# Editing a minibinder against a HopA1 family protein

The starting design is a 70-residue minibinder directed at a T3SS effector HopA1 family protein from Streptomyces tanashiensis. Nothing here is measured: structures and effects on binding alike come from computation.

Target sequence: MSVPESALIDPRTIRVAQNRPSLQPGFFFARSNVDLPRCEPLMRMYWNISGADAAVSLIGLITEELNHAEEPFDLKVACSRAVFERTDAAVLYLPAAGLARTAATLRRISDVLARTGCLGEGTPMWTLQVARGVGVAEDPGGRVSFGQVRAEQAARAIVNSGASSNPPRRLHEAEREFEAMGVALAAPHRRQGSTWNDEEFLESWSK

Starting binder sequence: MARFRPFSPERARRQARLVMLALLHFGLPPEPQAEIRDDPDDPDGFIATVRHRGRRYTLRLSADGTITKE

This is the structural model for those sequences.
């Protein structure tokens, strides 16, 4: 079932989450016609949008394409000019189980946005960068940000690696501390044991 | 325009290790708003930006382990 065309053209006319008592001020939310599953793991995609026009383009493309495909999602986009300087001004939430199936569509959207100058180059640190300005990471749950969780883990790893160790030894010790917290530095965008399959997603992204 | 390099486990591991090495070497606190991108002048390198207490630190991270701070 597709969303009415008028709901997709103007962000002010698209469906807004009305049953979310904790809506964040200063953000615009676009929701799929299909609700997110309640107790399933989510992934985050960070879209480094360059400004308000880029935000409108992202919202339009995501809602049109993903609602046409009947995929569940939530999209959170900053409404403030200052936040557009950040790599996390737009966050797309999707079920981890469905991410590979939507990858080709998301790749196409990223290509359009890149060609029209709507994306910056960088992504949030620790994310899996899958395109210019597009990074993927686990949703840690508990209403905390991925960036906050990884910053706290890195801080603990630094403290526990000892100040007197030489640099290669300190790096090795920091890696072990991350692993003790369930994160391999080779794949810091997700915890070990997650149901995400990086190879499956990237294979689909490349189609 | 800089080319996006395809994902590889080796590239991802190198990026994360260089980031950790830079944080340790320069004594920079990890920050939730830190950013990373490919270095347009070094196909195996990265540029990280860390913001802390209103200051911005730009780090250049080379695959050979050379790290610099602006």
């Amino acid at each position: 079932m597709s969303v009415p065309e008028s709901a997709l053209i103007d962000p002010r006319t698209i469906r807004v989450a009305q049953n979310r008592p904790s809506l964040q001020p200063g953000f615009f939310f676009a929701r799929s016609n299909v609700d997110l599953p309640r107790c399933e793991p989510l992934m985050r995609m960070y879209w480094n949008i360059s400004g308000a026009d880029a935000a409108v383009s992202l919202i339009g493309l995501i809602t049109e394409e993903l609602n046409h495909a009947e995929e569940p999602f939530d999209l959170k986009v900053a409404c403030s000019r200052a936040v557009f300087e950040r790599t996390d001004a737009a966050v797309l939430y999707l079920p981890a189980a469905g991410l590979a199936r939507t990858a080709a569509t998301l790749r196409r959207i990223s290509d359009v946005l890149a060609r029209t100058g709507c994306l910056g180059e960088g992504t949030p640190m620790w994310t899996l960068q899958v395109a210019r300005g597009v990074g993927v990471a686990e949703d840690p749950g508990g209403r905390v940000s991925f960036g906050q969780v990884r910053a706290e883990q890195a801080a603990r790893a630094i403290v526990n690696s000892g100040a007197s160790s030489n640099p290669p030894r300190r790096l090795h010790e920091a890696e072990r501390e991350f692993e003790a917290m369930g994160v391999a530095l080779a794949a810091p965008h997700r915890r070990q044991g997650s149901t995400w399959n990086d190879e499956e997603f990237l294979e689909s992204w490349s189609k | 325009m800089a080319r996006f390099r395809p994902f590889s486990p080796e590239r991802a591991r190198r990026q994360a290790r260089l980031v950790m090495l830079a944080l340790l070497h320069f004594g920079l606190p990890p920050e939730p708003q830190a950013e990373i991108r490919d270095d347009p002048d070094d196909p195996d390198g990265f540029i990280a930006t860390v913001r802390h207490r209103g200051r911005r630190y730009t780090l250049r991270l080379s695959a050979d382990g050379t790290i610099t701070k602006e």

The binder's first helix lays Val19, Met20 and Leu24 on a largely nonpolar target surface that includes Trp126, Ile158 and Leu171, while its Arg17 forms a salt bridge with target Glu175. Ahead of the helix, binder Phe4 and Phe7 rest on a target strand. Beyond it, binder Pro30 and Pro32 lie against a target helix, and Ala34 and Ile36 make backbone hydrogen bonds with target Met125 and Thr123. Each mutant is built on the running best, initially this design, and compared with it.

1. The mutant with leucine in place of Phe4 and glutamate in place of Pro30 is evaluated for binding, and the prediction is strongly unfavorable. In the starting design, Phe4 covers target Val130 and Ala131, while Pro30 sits against target Ala151, Ala154, Ala155 and Ile158. The mutant has no reliable pose, so its contacts are unknown. A charge on that nonpolar patch could be costly, but the two loop edits cannot be judged separately. Both are dropped.

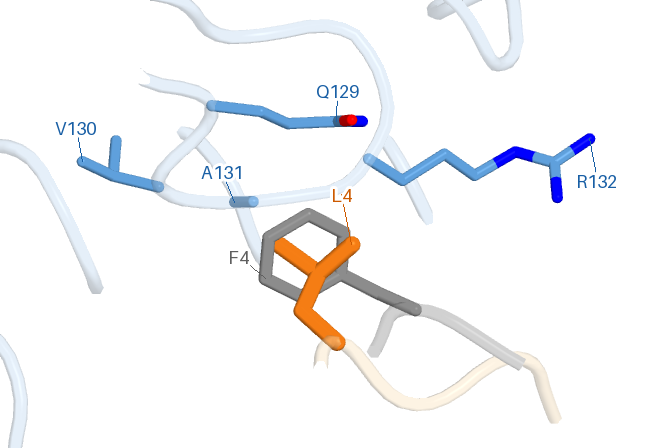
Leucine in place of Phe4 near target Val130 and Ala131, with the old side chain gray, the new one orange and target residues blue. Throughout, dashed lines are the polar contacts of just the one model drawn; only those that persist from model to model count as bonds in the text.

2. Computed for leucine in place of Ala16 and arginine in place of Val19: much weaker binding. Both lie in the first helix. Position 16 leaves target Leu185 and Pro188 for Trp126, and position 19 keeps Met125 but loses Trp126. The pose shifts, taking binder Met20 and Pro30 off target Ile158. Added bulk or a poorly accommodated charge may displace the helix, and neither edit is kept.

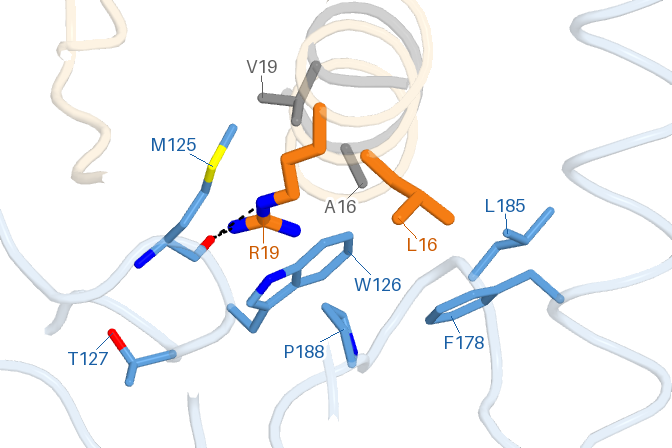
Leucine in place of Ala16 and arginine in place of Val19, with target Met125, Trp126, Leu185 and Pro188.

3. When glutamine is introduced in place of Ala12, predicted binding improves. The alanine, in the first helix, only grazes target Leu185. Glutamine reaches target Leu128 and hydrogen-bonds to His189, so its length and amide tip plausibly account for the gain. Elsewhere, binder Leu24 and Glu35 acquire hydrogen bonds to target Arg170 and Thr87, although Pro30 loses some packing. This mutant becomes the running best.

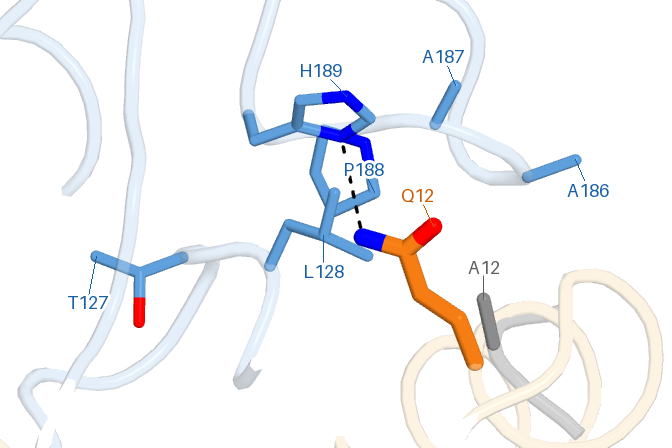
Glutamine in place of Ala12, with target Leu128, Pro188 and His189.

4. Expected consequence of lysine in place of Arg3 and asparagine in place of Arg13: preserved binding. Loop residue Arg3 has no stable partner, and lysine merely brushes target Arg107. On the helix, asparagine meets target Ala186 as arginine does, suggesting that this contact needs no charge. The running best is unchanged.

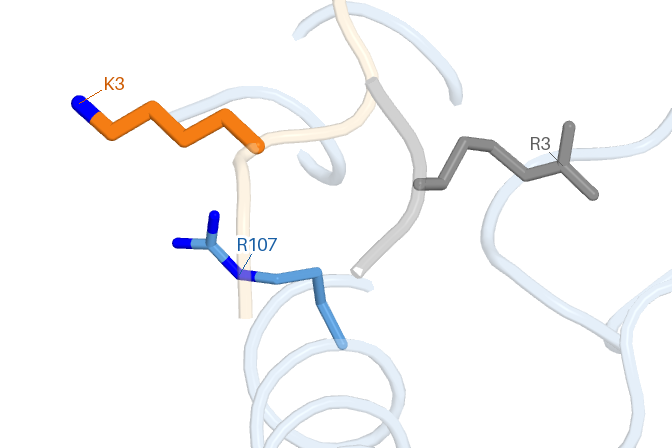
Lysine in place of Arg3 near target Arg107, with the old binder superimposed on the new pose.

5. For methionine in place of Arg13 with tryptophan in place of Glu31, the computed verdict is strongly unfavorable. Methionine keeps target Ala186 and adds Leu185. In the loop, tryptophan settles on target Met125, whereas glutamate only skims Ala151. However, binder Ala16 loses target Pro188, and Leu24 loses its hydrogen bond to Arg170. The new nonpolar contacts may come at the expense of the helix's fit. Neither edit is isolated, and both are discarded.

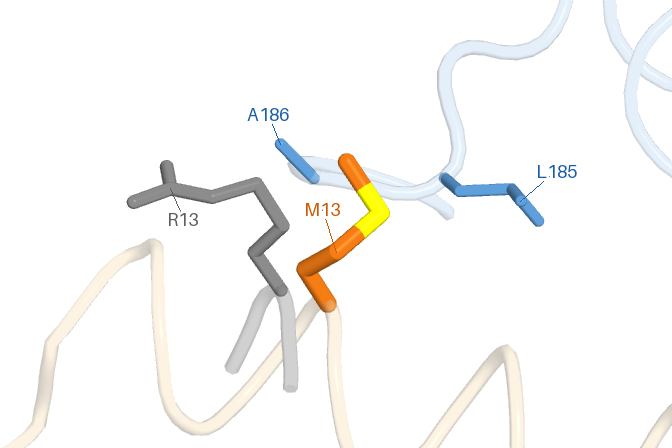
Methionine in place of Arg13, with target Leu185 and Ala186.

6. Computed for glycine in place of Leu23 and asparagine in place of Glu35: far weaker binding. Leu23 packs against target Trp126, a contact glycine cannot supply, and glycine also tends to destabilize helices. On the first strand, asparagine stays against target Thr87 but lacks the glutamate's hydrogen bond to its backbone. Either edit could contribute to the loss, and the pair is rejected.

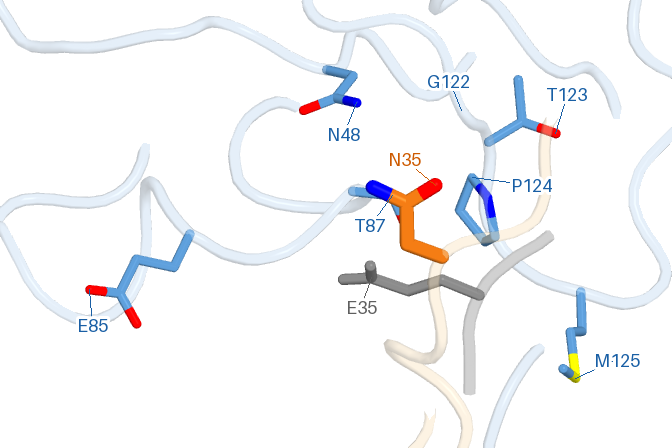
Asparagine in place of Glu35, with target Glu85, Thr87 and Pro124.

7. When leucine is put in place of Glu35, modelled binding declines. Leucine spreads over target Thr87, Gly122, Thr123 and Pro124 but cannot hydrogen-bond through its side chain. Meanwhile, binder Met20 loses target Leu171 and Phe178, and Ala16 loses Pro188. A bulky nonpolar group on this strand may disturb the seating of the helix. Glu35 stays.

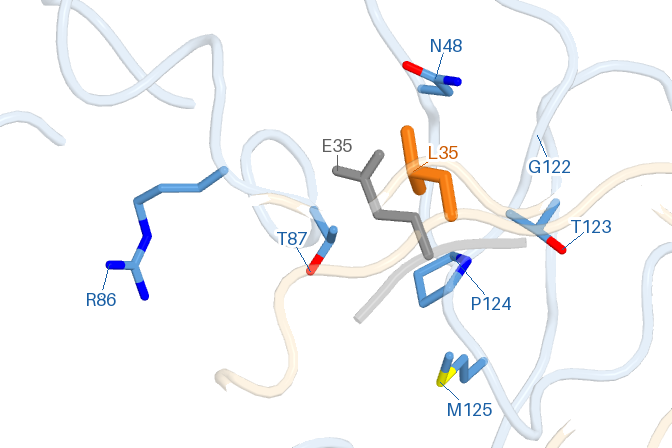
Leucine in place of Glu35, with target Thr87, Gly122, Thr123 and Pro124.

8. Predicted consequence of tyrosine in place of Met20: greatly weakened binding. The flexible methionine fits among target Leu171, Ala174, Phe178 and Leu185. Tyrosine gives up both leucines while hydrogen-bonding to the backbone of target Ile158. Binder Leu23 also leaves target Trp126, and Leu24 loses its bond to Arg170, although Pro30 regains packing. The rigid ring probably fits this pocket poorly, so Met20 is retained.

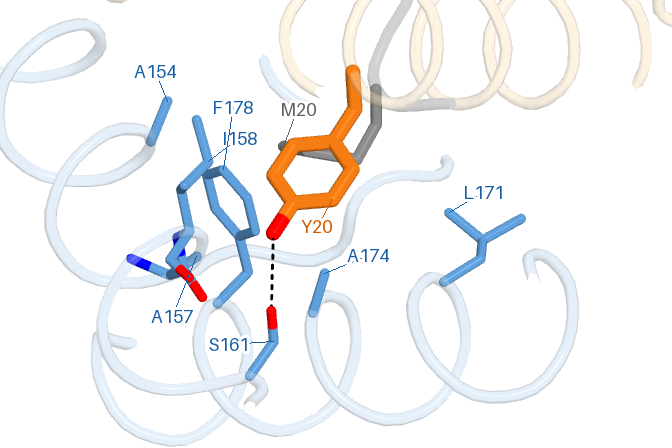
Tyrosine in place of Met20, with target Ile158, Leu171, Ala174 and Phe178.

9. Methionine in place of Phe7 is evaluated together with serine in place of Ala34, and the prediction is favorable. In the running best, Phe7 makes only glancing contact with target Gln129. Methionine packs on Leu128 and Gln129 and pairs its backbone with that of Gln129, perhaps because a slimmer side chain lets the loop approach. Serine keeps the alanine's packing and backbone bond with target Met125. The visible change is greater at position 7, but the credit cannot be divided. Both edits enter the running best.

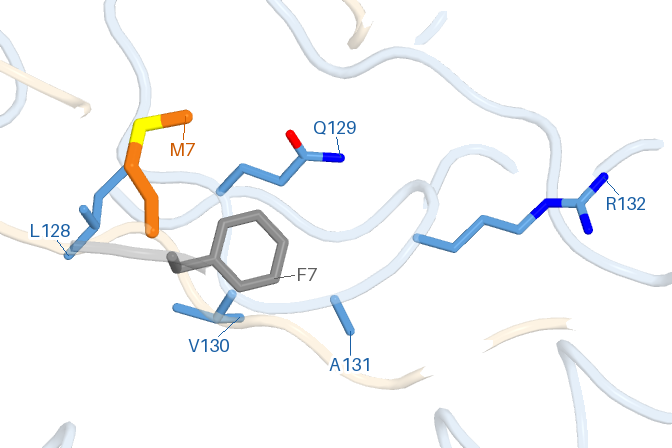
Methionine in place of Phe7, with target Leu128, Gln129 and Val130.

10. Computed for tryptophan in place of Phe46: essentially unaltered binding. Neither ring holds a contact with the target from this position on the second strand. Hydrogen bonds shift elsewhere, with binder Ala2 and Gln33 gaining them and Met7 and Gln12 losing them, to no clear net effect. Phe46 remains.

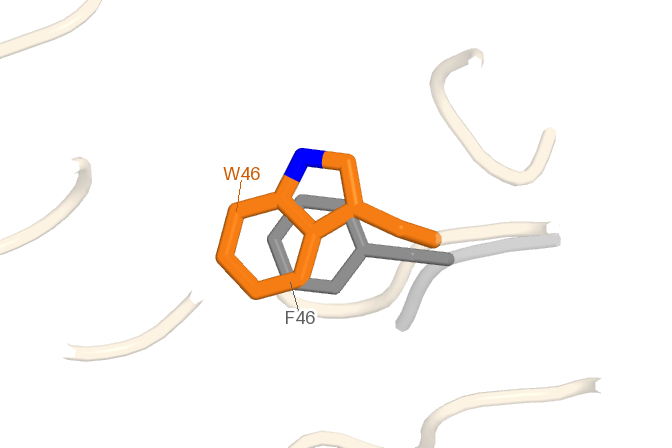
Tryptophan in place of Phe46, with no target residue near enough to show.

11. When glutamate is introduced in place of Gln33, predicted binding holds steady. Both loop side chains lie against target Arg86, and glutamate adds a salt bridge. The cost of stripping water from the charges may offset their attraction. The edit is not adopted.

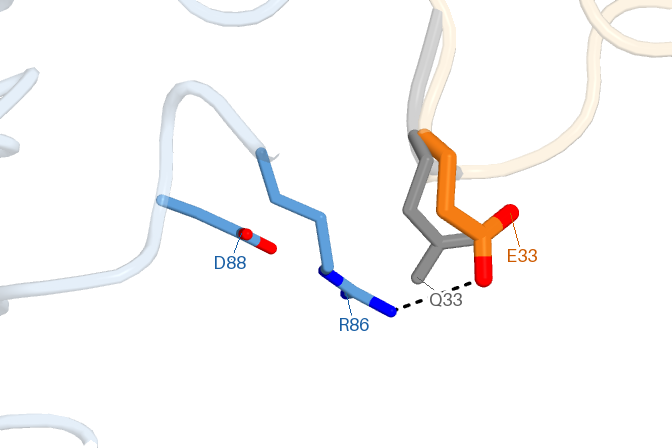
Glutamate in place of Gln33, with target Arg86 and Asp88.

12. Expected consequence of tyrosine in place of Leu24 and serine in place of Asp38: weakened binding. Tyrosine keeps the leucine's target partners, Ile158 and Arg170, and extends to Ala157 and Ser161, hydrogen-bonding to the Ala157 backbone. Binder Met20 shifts off target Leu171 toward Trp126 and Ala154. Strand position 38 hardly reaches target Gln129 in either form. Crowding by the ring is a plausible cause, though it is not tested alone, and both edits are dropped.

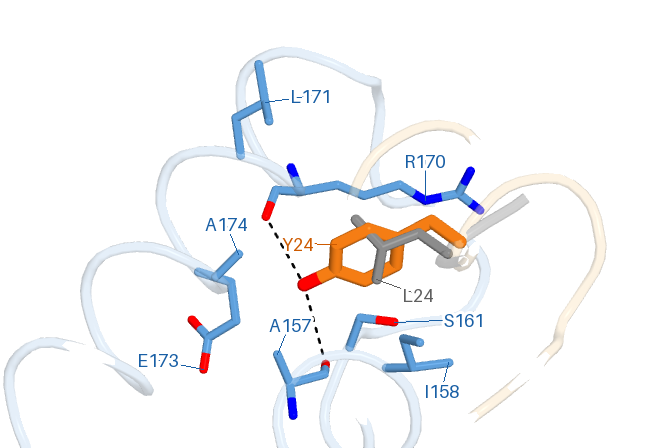
Tyrosine in place of Leu24, with target Ala157, Ile158, Ser161 and Arg170.

13. Serine in place of Glu35 is assessed, and the computed effect on binding is neutral. In the current running best, glutamate simply rests on target Thr87, and serine does likewise. Neither the charge nor a side-chain hydrogen bond seems essential, which suggests that leucine's earlier cost comes from its shape or nonpolar character. The running best stands.

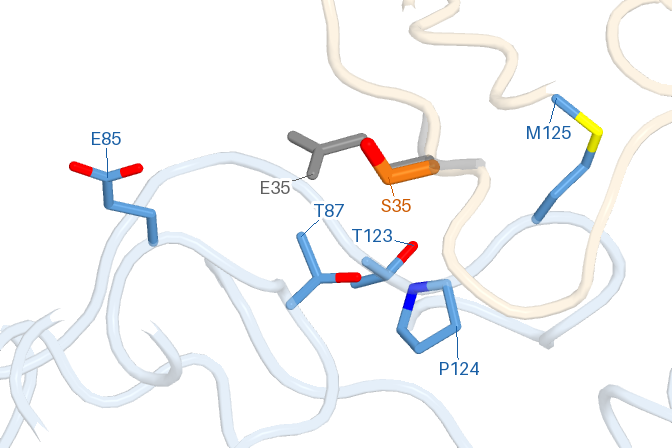
Serine in place of Glu35, with target Thr87, Thr123 and Pro124.

14. Computed for tryptophan in place of Ala2: about the same binding. Near the chain's start, neither residue finds a lasting target partner, so the large ring has nothing to cover. A salt bridge appears between binder Arg37 and target Glu121 without evident benefit. Ala2 is kept.

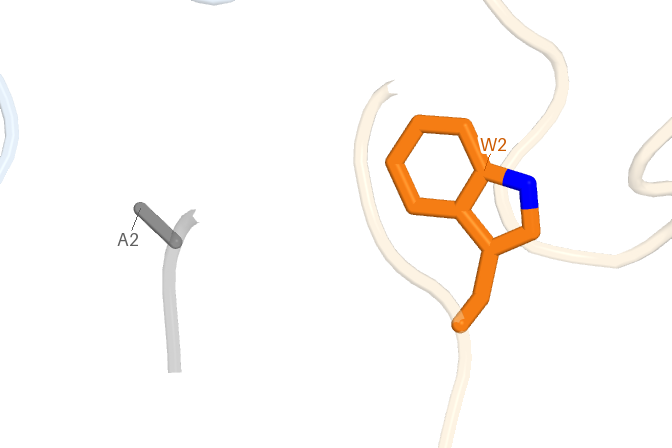
Tryptophan in place of Ala2, with the old binder superimposed on the new pose and no target residue close enough to show.

15. With valine in place of Ile36, modelled binding holds steady. Valine retains the backbone hydrogen bond to target Thr123 and also packs on Met125. Both residues are beta-branched and suit a strand, which probably makes them interchangeable here. The edit is set aside.

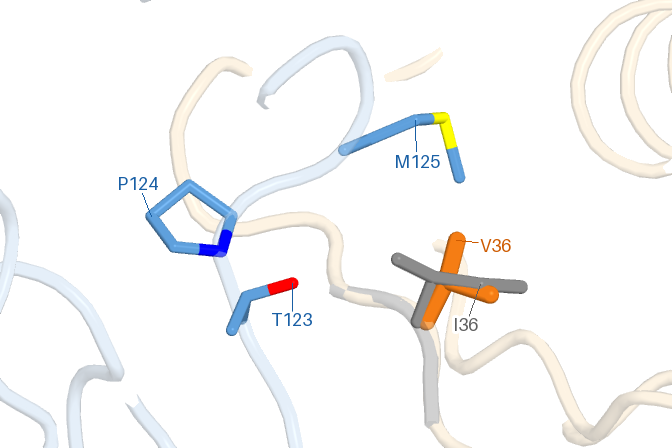
Valine in place of Ile36, with target Thr123, Pro124 and Met125.

16. Predicted consequence of tyrosine in place of Phe4: preserved binding. The ring keeps target Ala131 and exchanges Val130 for packing and a hydrogen bond with Arg132. The trade appears even, and Phe4 stays.

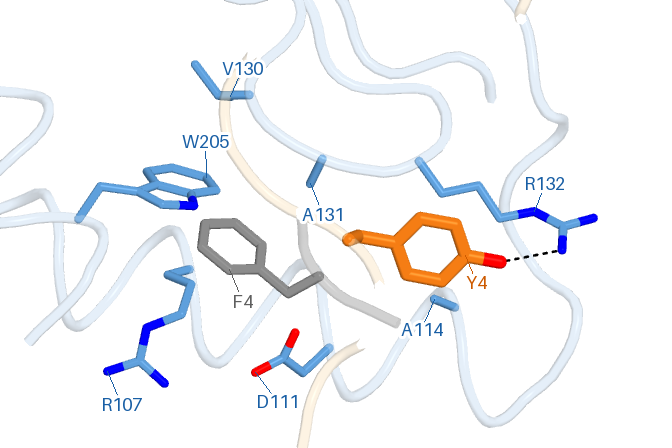
Tyrosine in place of Phe4, with target Val130, Ala131 and Arg132.

17. For threonine in place of Ala16 with alanine in place of Arg37, the prediction is neutral. Threonine keeps target Leu185 and Pro188 and adds a hydrogen bond to the Leu185 backbone. It may be compact enough for a site that leucine leaves in the second mutant. Arg37 only brushes target Glu121 and Gly122, and alanine still meets Glu121. Neither edit is carried forward.

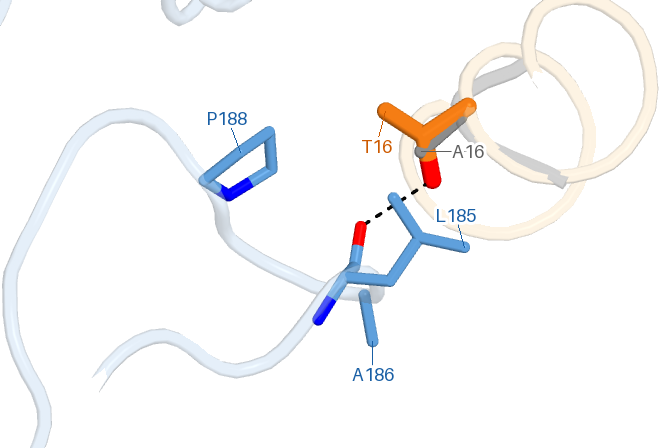
Threonine in place of Ala16, with target Leu185, Ala186 and Pro188.

18. Computed for serine in place of Glu35 and alanine in place of Arg37: little change in binding. Serine maintains the contact with target Thr87, and alanine lies against Glu121. Removing both charges is tolerated, consistent with a strand held mainly through its backbone. The running best is retained.

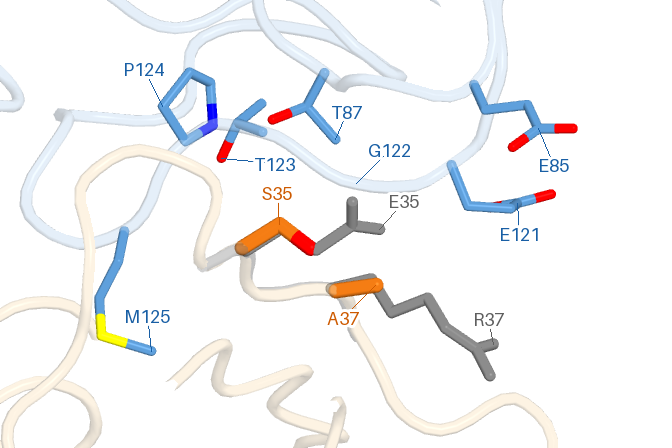
Serine in place of Glu35 and alanine in place of Arg37, with target Thr87, Glu121 and Gly122.

The best design overall is the ninth mutant, carrying glutamine in place of Ala12, methionine in place of Phe7 and serine in place of Ala34. Its predicted binding is far better than that of the start, and its interface is modelled with confidence.

Final binder sequence: MARFRPMSPERQRRQARLVMLALLHFGLPPEPQSEIRDDPDDPDGFIATVRHRGRRYTLRLSADGTITKE

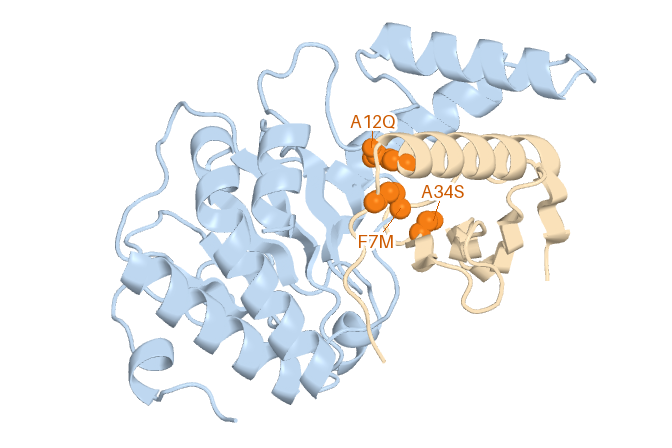
The final complex, with the target pale blue, the binder pale orange and the side chains changed from the start as orange spheres.

Against this target, the predictions favor a helix with closely fitting nonpolar side chains. Binder Met20 fills the pocket formed by target Ile158, Leu171, Ala174, Phe178 and Leu185, flanked by Val19, Leu23 and Leu24, with a small residue at position 16. At the margin, a long polar side chain at position 12 reaches target His189, and Arg17 pairs with Glu175. Prolines 29, 30 and 32 cover the neighboring target helix, and an aromatic ring at position 4 lies on target Ala131. Backbone bonds from Met7, Ser34 and Ile36 to target Gln129, Met125 and Thr123 secure the flanks.

The predictions disfavor tyrosine at position 20 and leucine at 35, where glutamate or serine serves. Paired edits suggest, less certainly, avoiding charge at 19 or 30, extra bulk at 16, 24 or 31, and glycine at 23. Added contacts bring no predicted gain in the mutants where the helix loses part of its own packing.